# Antibody changes at the interface with a lactose/cellobiose-specific IIB subunit

Target, the PTS system IIB subunit of *Anaerofustis stercorihominis*: MSKHINIVVSCGTGMATSTIVEQEIKQILKEENINASIIKCSTMALDSNLENADVVFLSTNYKLPDTVKWMSVFSLISGINEDEERDKIRKLLHEVSDS

Starting antibody Fv: VH: QVQLVQSGAEVKKPGASVKVSCKASGYTSSYLIINWVRQAPGQGLEWMGWISLRRGLTNYAQKVQGRVTMTADTSTSTAYMDLRSLRSDDTAVYYCAREFFPSGDDEEYGMDVWGQGTTVTVSS VL: DIVMTQTPLSLSVTPGQPASISCKSSQSVLEKNTFIEIYWYLQKPGQPPQLLIYEISKRFSGVPDRFSGSGSGTDFTLKISRVEAEDVGIYYCMQTNPTSMTFGQGTKVEIK

Co-folded model of the target and the binder:
Amino acid sequence: MSKHINIVVSCGTGMATSTIVEQEIKQILKEENINASIIKCSTMALDSNLENADVVFLSTNYKLPDTVKWMSVFSLISGINEDEERDKIRKLLHEVSDS
Amino acid sequence: QVQLVQSGAEVKKPGASVKVSCKASGYTSSYLIINWVRQAPGQGLEWMGWISLRRGLTNYAQKVQGRVTMTADTSTSTAYMDLRSLRSDDTAVYYCAREFFPSGDDEEYGMDVWGQGTTVTVSS
Amino acid sequence: DIVMTQTPLSLSVTPGQPASISCKSSQSVLEKNTFIEIYWYLQKPGQPPQLLIYEISKRFSGVPDRFSGSGSGTDFTLKISRVEAEDVGIYYCMQTNPTSMTFGQGTKVEIK
Repeated sequence: MSKHINIVVSCGTGMATSTIVEQEIKQILKEENINASIIKCSTMALDSNLENADVVFLSTNYKLPDTVKWMSVFSLISGINEDEERDKIRKLLHEVSDS
Repeated sequence: QVQLVQSGAEVKKPGASVKVSCKASGYTSSYLIINWVRQAPGQGLEWMGWISLRRGLTNYAQKVQGRVTMTADTSTSTAYMDLRSLRSDDTAVYYCAREFFPSGDDEEYGMDVWGQGTTVTVSS
Repeated sequence: DIVMTQTPLSLSVTPGQPASISCKSSQSVLEKNTFIEIYWYLQKPGQPPQLLIYEISKRFSGVPDRFSGSGSGTDFTLKISRVEAEDVGIYYCMQTNPTSMTFGQGTKVEIK
């Protein structure tokens, strides 16, 4: 049984882009049968949300400490290399969920 | 450069429906997000919702939820806004506008390209 | 929904003089776990709106440097350092968050 994981999504301030990222991550979680909660925040609020985060998805160039598991999700917005990047997202989510 | 061209003016009776089109030209990105914004005569701007053309994902303003449907035809890069059960206070100019999210750039500019507007008049 | 309140609603300016437009949001952009961003648009007579300022203070491409945006919390300002004839129109502030967009009422700027 996989553990519940806490996901932080930090996108730019565009309304559609943050919704697209959140919906795509929710779809992946459903397909992979992973139990998770998602918190969306601005880059300004990101540091205060790291304490309880199991993984962070970014669409910005914000620099995170090496102790944080994170991945860029800009591919979900741009579409560039999307299939490959979705596979990486799946692998990261399972790594976090199964540990 | 993206240009948005909208369908022509419409005159409708209360209770009818209207479907406004918005065709993007010069588009080179895989993803296009179209917002719909309306403006009643002498009034300000009111956001109605957006659609992601590629994903078909939509988000509607609460005020029009249940009466609006936004669709897209990706083969022609055209977005549509269908407003049902028209009332006289739906008389407005309806704009489509692109929400820009650049490939390889972290800047999000909001609605940077607007269509010319479509006048919809609802009168008995 | 977040309400955006603009003042003044109308402004008559001598050419070459400064203009200042205030926009107040019903919710602070400083709140934790929020995606609230502020934009300014100009609608010239007979034209669709055009983007002037994004992310509170950043000028969009091609916008003259006489336009500046500032603010934080709930209070935001658009300034025009020297109003020109081409600046006539209705100015709107707008907020975005993940679920909605809301415009201010608009400020009509005229040359006297």

The site spans the target's Cys11–Glu24 loop and helix, the Lys40–Asn49 stretch, Ser59–Asn61, and a Phe74–Gly79 patch beside Glu82. Antibody residues are labelled heavy or light and numbered sequentially along each chain; unlabelled residues are the target's. All structures and interface effects here are computed, not measured.

## Heavy Leu50, Thr55 and Leu103

The first mutant has leucine in place of heavy Trp50, threonine in place of heavy Arg55 and leucine in place of heavy Ser103. The tryptophan covers Ala16 and Thr19, the arginine pairs with Glu24 and Glu82, and the serine grazes Phe74. The result is a large predicted loss. No reliable pose emerges, leaving the cause uncertain.

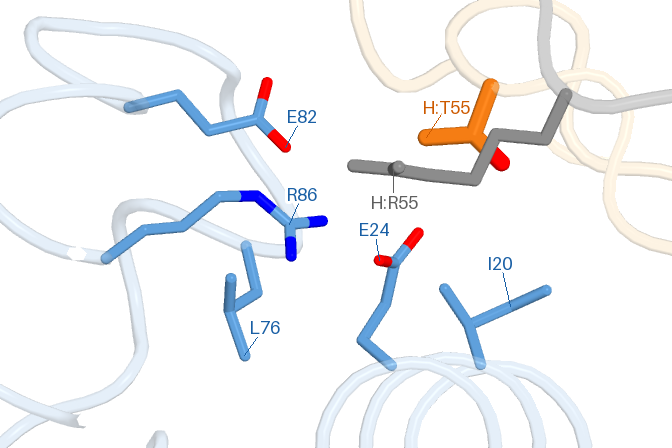
Threonine in place of heavy Arg55 near Glu24 and Glu82, with old side chains gray, new ones orange and target residues blue. Each close-up shows one of several predicted models, with close polar atoms joined by dashes; some don't hold up in repeat predictions, and the text doesn't count them.

## Heavy Glu106 and light Tyr97

Glutamate in place of heavy Asp106, which touches Thr60 and Asn61, accompanies tyrosine in place of light Asn97, which grazes Met15. Predicted binding is essentially unchanged, and the starting design stays. The glutamate finds no lasting partner and the tyrosine only brushes Met15, suggesting neither position contributes much.

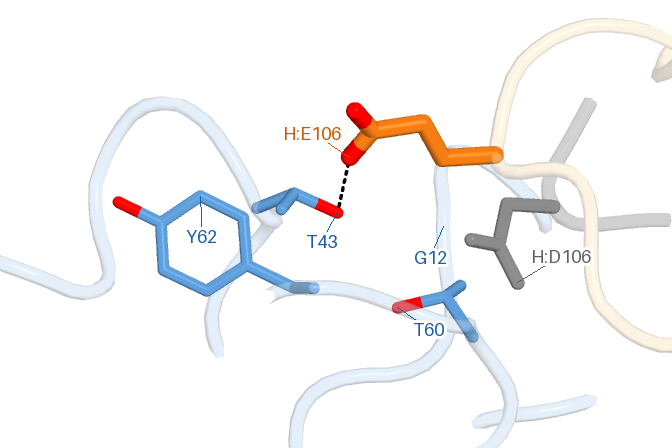
Glutamate in place of heavy Asp106, with Thr60 and Tyr62.

## Heavy Val101 and Asp108

This mutant has valine in place of heavy Phe101, which rests on Thr17 and Ile77, and aspartate in place of heavy Glu108, which hydrogen-bonds to Thr13, Gly14 and Thr17. A large predicted gain makes it the best design so far. Valine adds Phe74, aspartate holds the Thr13 backbone, and heavy Pro102 reaches Thr60. The shorter side chains may together let CDR-H3 sit closer.

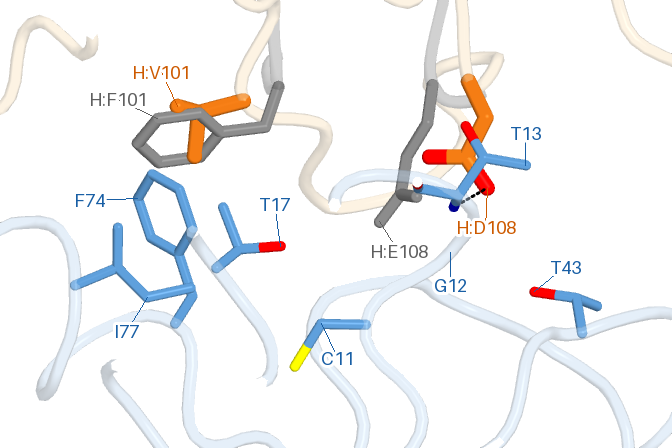
Valine and aspartate in place of heavy Phe101 and Glu108, with Thr13, Thr17, Phe74 and Ile77.

## Heavy Asn105 and Glu106

Asparagine in place of heavy Asp105, a hydrogen-bond partner of Asn61, joins glutamate in place of heavy Asp106, now only skimming Thr60. The pair is predicted to weaken binding. Asparagine turns to Ser72, and glutamate stays marginal. Losing the Asn61 bond is a plausible cause.

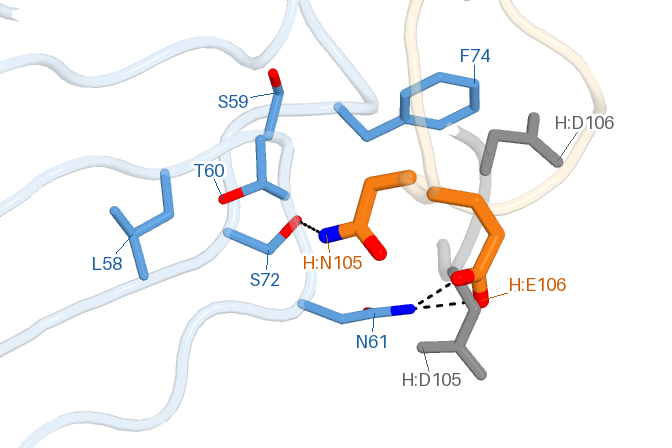
Asparagine and glutamate in place of heavy Asp105 and Asp106, with Thr60, Asn61 and Ser72.

## Heavy Tyr102, light Arg32 and Leu35

The changes are tyrosine in place of heavy Pro102, arginine in place of light Lys32 and leucine in place of light Phe35. The proline meets Ser59 and Thr60, the lysine grazes Ser48, and the phenylalanine covers Cys41 and Ser42. The mutant is predicted to bind much more weakly. Leucine keeps those partners, but arginine has none and tyrosine merely brushes Phe74. Heavy Gly104 loses its backbone bond to Asn61, suggesting that proline helps shape CDR-H3.

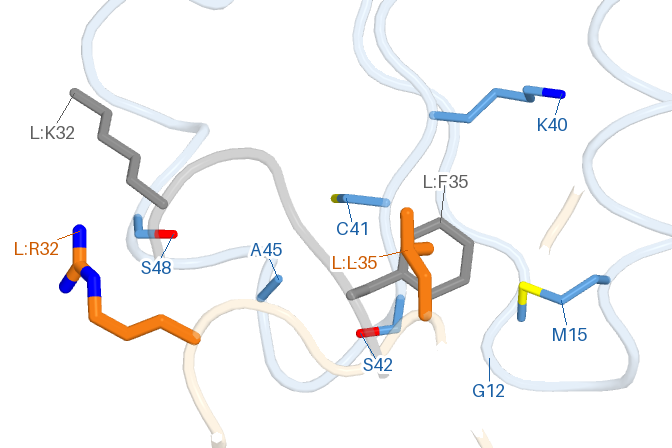
Leucine and arginine in place of light Phe35 and Lys32, with Cys41, Ser42 and Ser48.

## Heavy Asn31 and Tyr55

Asparagine in place of heavy Tyr31, which lies against Phe74 and Ser78, comes with tyrosine in place of the salt-bridging heavy Arg55. Together they are predicted to destabilize the complex greatly. Asparagine shifts to Ile77. The new tyrosine hydrogen-bonds to Leu76 and Glu82, but a neutral ring probably cannot replace charge pairing.

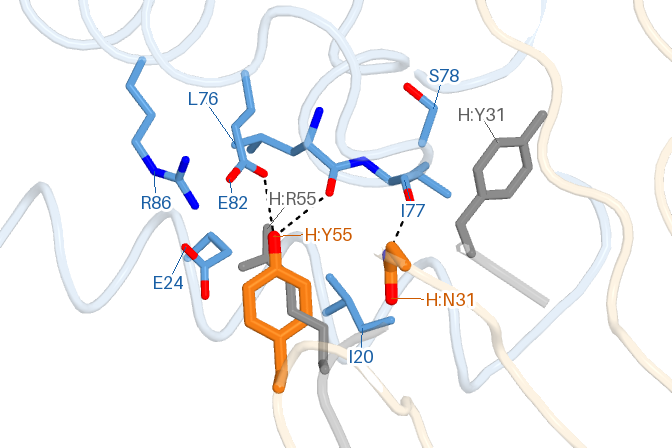
Tyrosine and asparagine in place of heavy Arg55 and Tyr31, with Glu24, Ile77 and Glu82.

## Heavy Lys31 and Met57

Here lysine in place of heavy Tyr31, on Phe74 and Ser78, accompanies methionine in place of heavy Leu57, on Ile20 and Gln23. A predicted loss follows. Both newcomers keep those partners, so their contacts do not explain it, although light Tyr39 loses a hydrogen bond to Thr13.

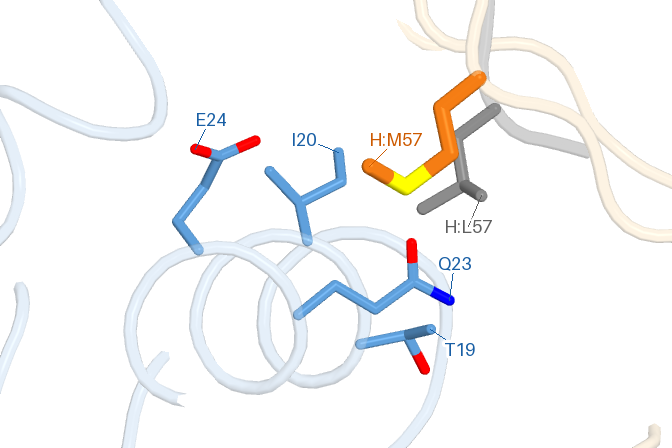
Methionine in place of heavy Leu57, with Ile20 and Gln23.

## Light Lys34 and Ser36

In CDR-L1, lysine in place of light Thr34, which skims Ala45, joins serine in place of light Ile36, which has no lasting target contact. The pair is predicted to strengthen binding and is carried forward. Neither new residue holds the target, but light Lys32 gains Asn49 and light Phe35 gains Ala45, hinting at an indirect effect on loop shape.

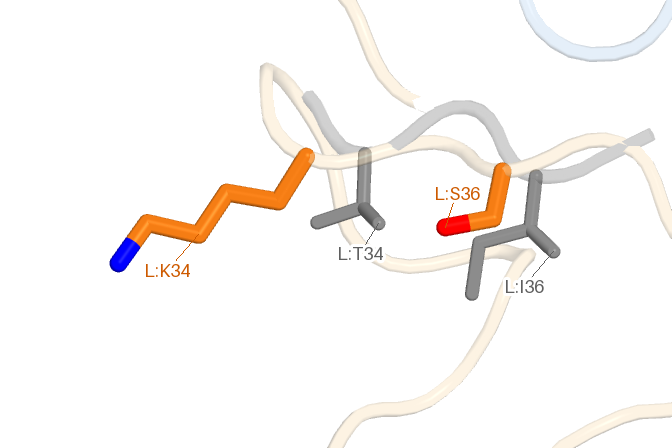
Lysine and serine in place of light Thr34 and Ile36, with no target residue close enough to show.

## Heavy Gln106, light Val37 and Ile96

This mutant carries glutamine in place of heavy Asp106, valine in place of light Glu37 and isoleucine in place of light Thr96. The aspartate is now unengaged, the glutamate hydrogen-bonds to Ser42, and the threonine grazes Thr13 and Met15. It is predicted to bind more tightly and becomes the best design so far. Glutamine stays free, valine meets Thr13 and Met44, and isoleucine settles against Gly14 and Met15. Nonpolar packing near the methionines likely helps.

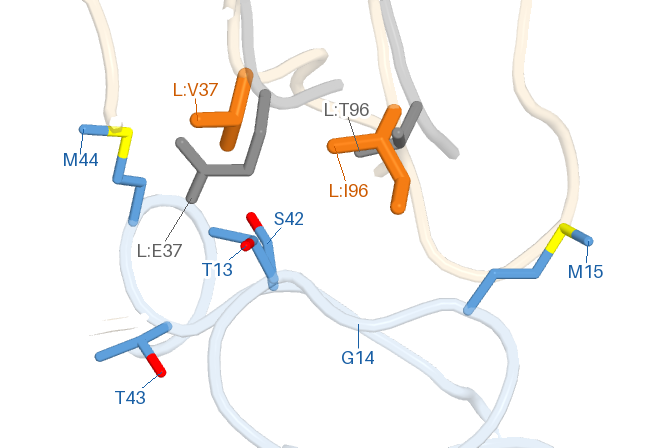
Valine and isoleucine in place of light Glu37 and Thr96, with Thr13, Met15 and Met44.

## Heavy Asp50 and Glu104, light Leu96

Aspartate in place of heavy Trp50 and glutamate in place of heavy Gly104 accompany leucine in place of light Ile96. The old residues respectively cover Ala16 and Thr19, bond to the Asn61 backbone, and touch Gly14 and Met15. The predicted loss is large. Aspartate hydrogen-bonds to Ala16 but leaves Thr19, glutamate moves to Phe74, and leucine leaves Met15. Reduced nonpolar cover and release of Asn61 may both contribute.

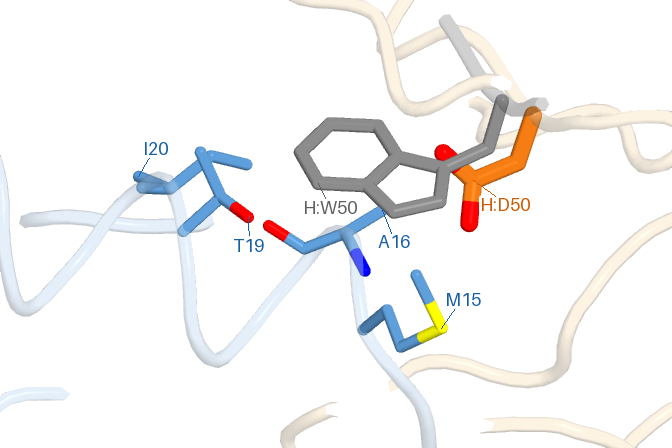
Aspartate in place of heavy Trp50, with Ala16 and Thr19.

## Heavy Leu52 and Phe108, light Trp35

Leucine in place of heavy Ser52, on Ile20, joins phenylalanine in place of heavy Asp108, hydrogen-bonded to Thr13 and Gly14, and tryptophan in place of light Phe35, on Met44 and Ala45. The combination is predicted to weaken binding sharply. Leucine keeps Ile20, while tryptophan shifts to Thr13 and Cys41. Phenylalanine still touches the Thr13 loop, but its ring probably leaves the polar groups there unsatisfied.

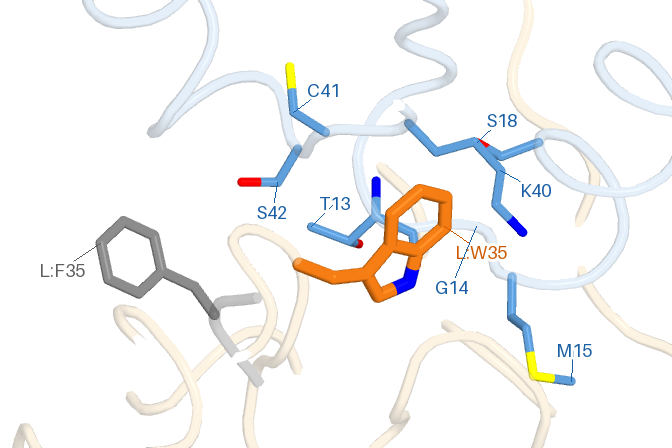
Tryptophan in place of light Phe35, with Thr13 and Cys41.

## Heavy Phe33, Asp52 and Ala54

The changes are phenylalanine in place of heavy Ile33, on Ala16; aspartate in place of heavy Ser52, on Ile20; and alanine in place of heavy Arg54, which engages Ser78, Gly79 and Glu82. They are predicted to destabilize the complex severely. Phenylalanine reaches further, to Thr17, Ile20 and Ile77, and aspartate keeps Ile20. Alanine is unengaged, however, and heavy Arg55 also loses its salt bridges, which likely outweighs the added packing.

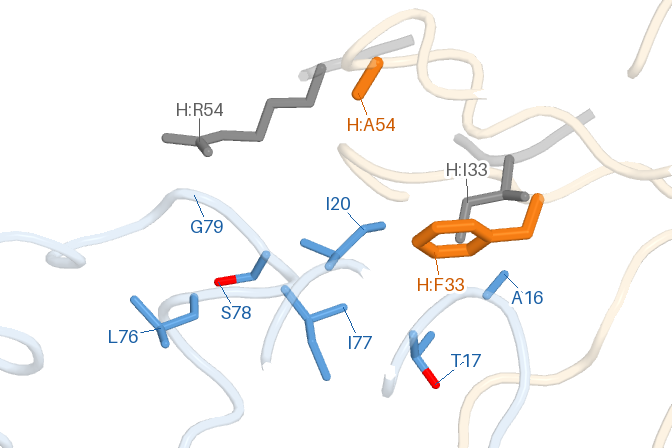
Phenylalanine and alanine in place of heavy Ile33 and Arg54, with Ile20, Ile77 and Ser78.

## Heavy Leu31 and light Asp98

Leucine in place of heavy Tyr31, spanning Phe74, Ile77 and Ser78, accompanies aspartate in place of light Pro98, which rests on Cys41 and bonds through its backbone to Lys40. This gives a large predicted loss. Leucine disengages, and aspartate only grazes Lys40 without a salt bridge. Fit seems to matter more here than an available opposite charge.

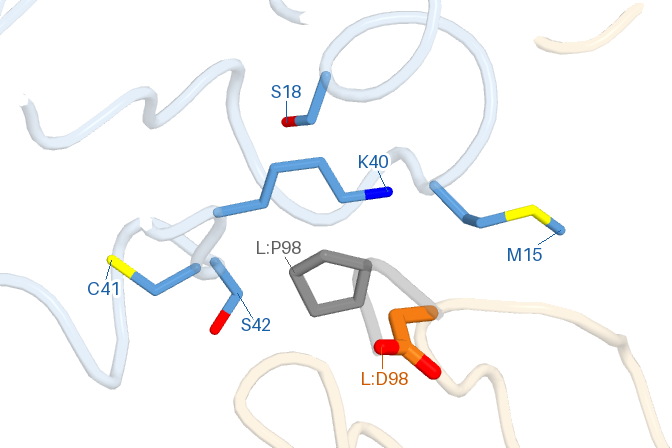
Aspartate in place of light Pro98, with Lys40 and Cys41.

## Heavy Thr55 and Thr108, light Leu56

Threonine in place of both heavy Arg55 and heavy Asp108 joins leucine in place of light Ile56. The old residues engage Glu24 and Glu82, Thr13 and Gly14, and Met44, respectively. Much weaker binding is predicted. Heavy Thr55 and light Leu56 lose hold of the target, and heavy Thr108 retains a backbone bond to Thr13 but none to Gly14. Loosening several anchors probably compounds the cost.

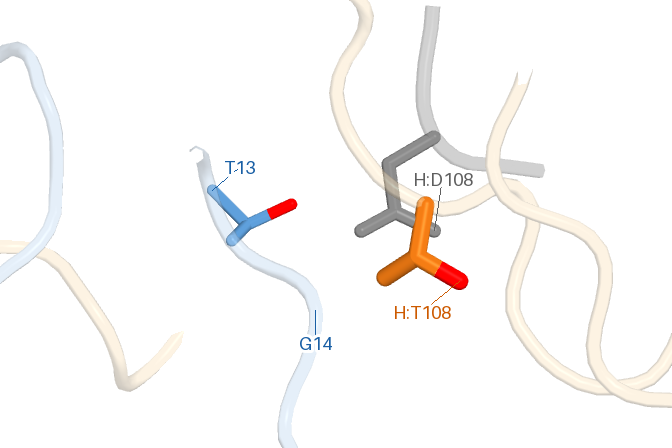
Threonine in place of heavy Asp108, with Thr13 and Gly14.

## Heavy Phe31 and Asp55

This mutant has phenylalanine in place of heavy Tyr31, on the Phe74 patch, and aspartate in place of heavy Arg55, between Glu24 and Glu82. It is predicted to bind far more weakly. Neither new residue keeps a lasting contact. The glutamates likely repel aspartate, so the cost of removing the tyrosine hydroxyl remains unclear.

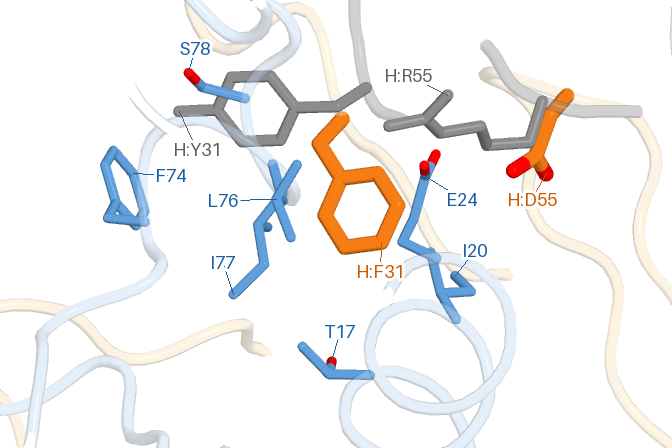
Aspartate and phenylalanine in place of heavy Arg55 and Tyr31, with Glu24, Phe74 and Ile77.

## Heavy Leu103, light Phe96 and Ser97

Leucine in place of heavy Ser103, on Phe74, accompanies phenylalanine in place of light Ile96, on Gly14 and Met15, and serine in place of light Asn97, which skims Thr13 and Met15. The outcome is a predicted loss. Leucine adds Ile77 and serine bonds backbone to backbone with Thr13. Yet phenylalanine leaves Met15 and heavy Asp108 loses its Gly14 bond, perhaps through crowding.

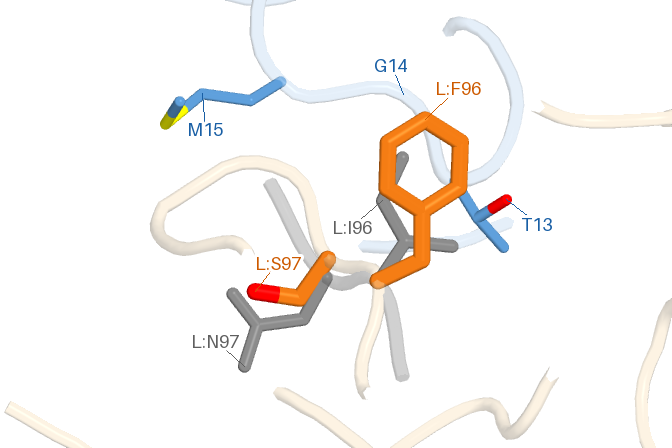
Phenylalanine and serine in place of light Ile96 and Asn97, with Thr13, Gly14 and Met15.

## The final design and the target's preferences

The best design carries heavy Val101, Gln106 and Asp108 with light Lys34, Ser36, Val37 and Ile96. Its interface is confidently modelled, with a large predicted gain over the start.

Final sequence: VH: QVQLVQSGAEVKKPGASVKVSCKASGYTSSYLIINWVRQAPGQGLEWMGWISLRRGLTNYAQKVQGRVTMTADTSTSTAYMDLRSLRSDDTAVYYCAREFVPSGDQEDYGMDVWGQGTTVTVSS VL: DIVMTQTPLSLSVTPGQPASISCKSSQSVLEKNKFSVIYWYLQKPGQPPQLLIYEISKRFSGVPDRFSGSGSGTDFTLKISRVEAEDVGIYYCMQINPTSMTFGQGTKVEIK

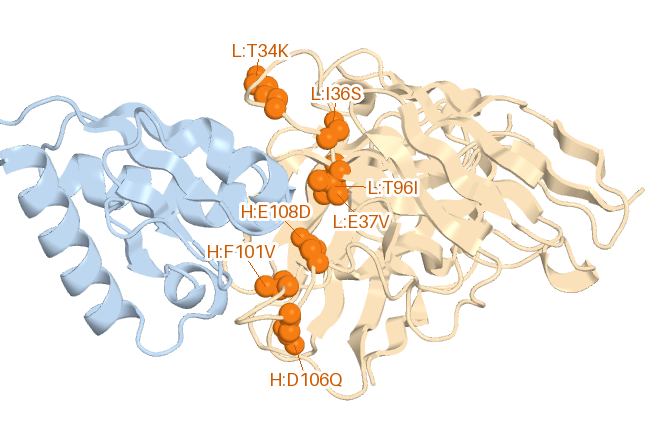
The final complex, with the target pale blue, the antibody pale orange and changed side chains as orange spheres.

Because changes always come in groups, individual preferences are inferences. The predictions favor arginines at heavy 54 and 55 facing the acidic Glu82 and Glu24, and a short carboxylate at heavy 108 for the Thr13–Gly14 backbone. They favor heavy Tyr31 and Trp50 as aromatic cover for the Phe74 patch and the Ala16 helix, with compact heavy Val101 by Thr17 and Phe74. Heavy Pro102, Gly104 and Asp105 appear to secure Thr60 and Asn61. Branched nonpolar residues at light 37 and 96 suit Met44 and Met15, supported by light Phe35 and Pro98.

The predictions disfavor neutral or acidic replacements for the arginines, extra bulk against the Thr13 loop, and giving up the prolines or aromatic cover, even where new contacts appear in exchange.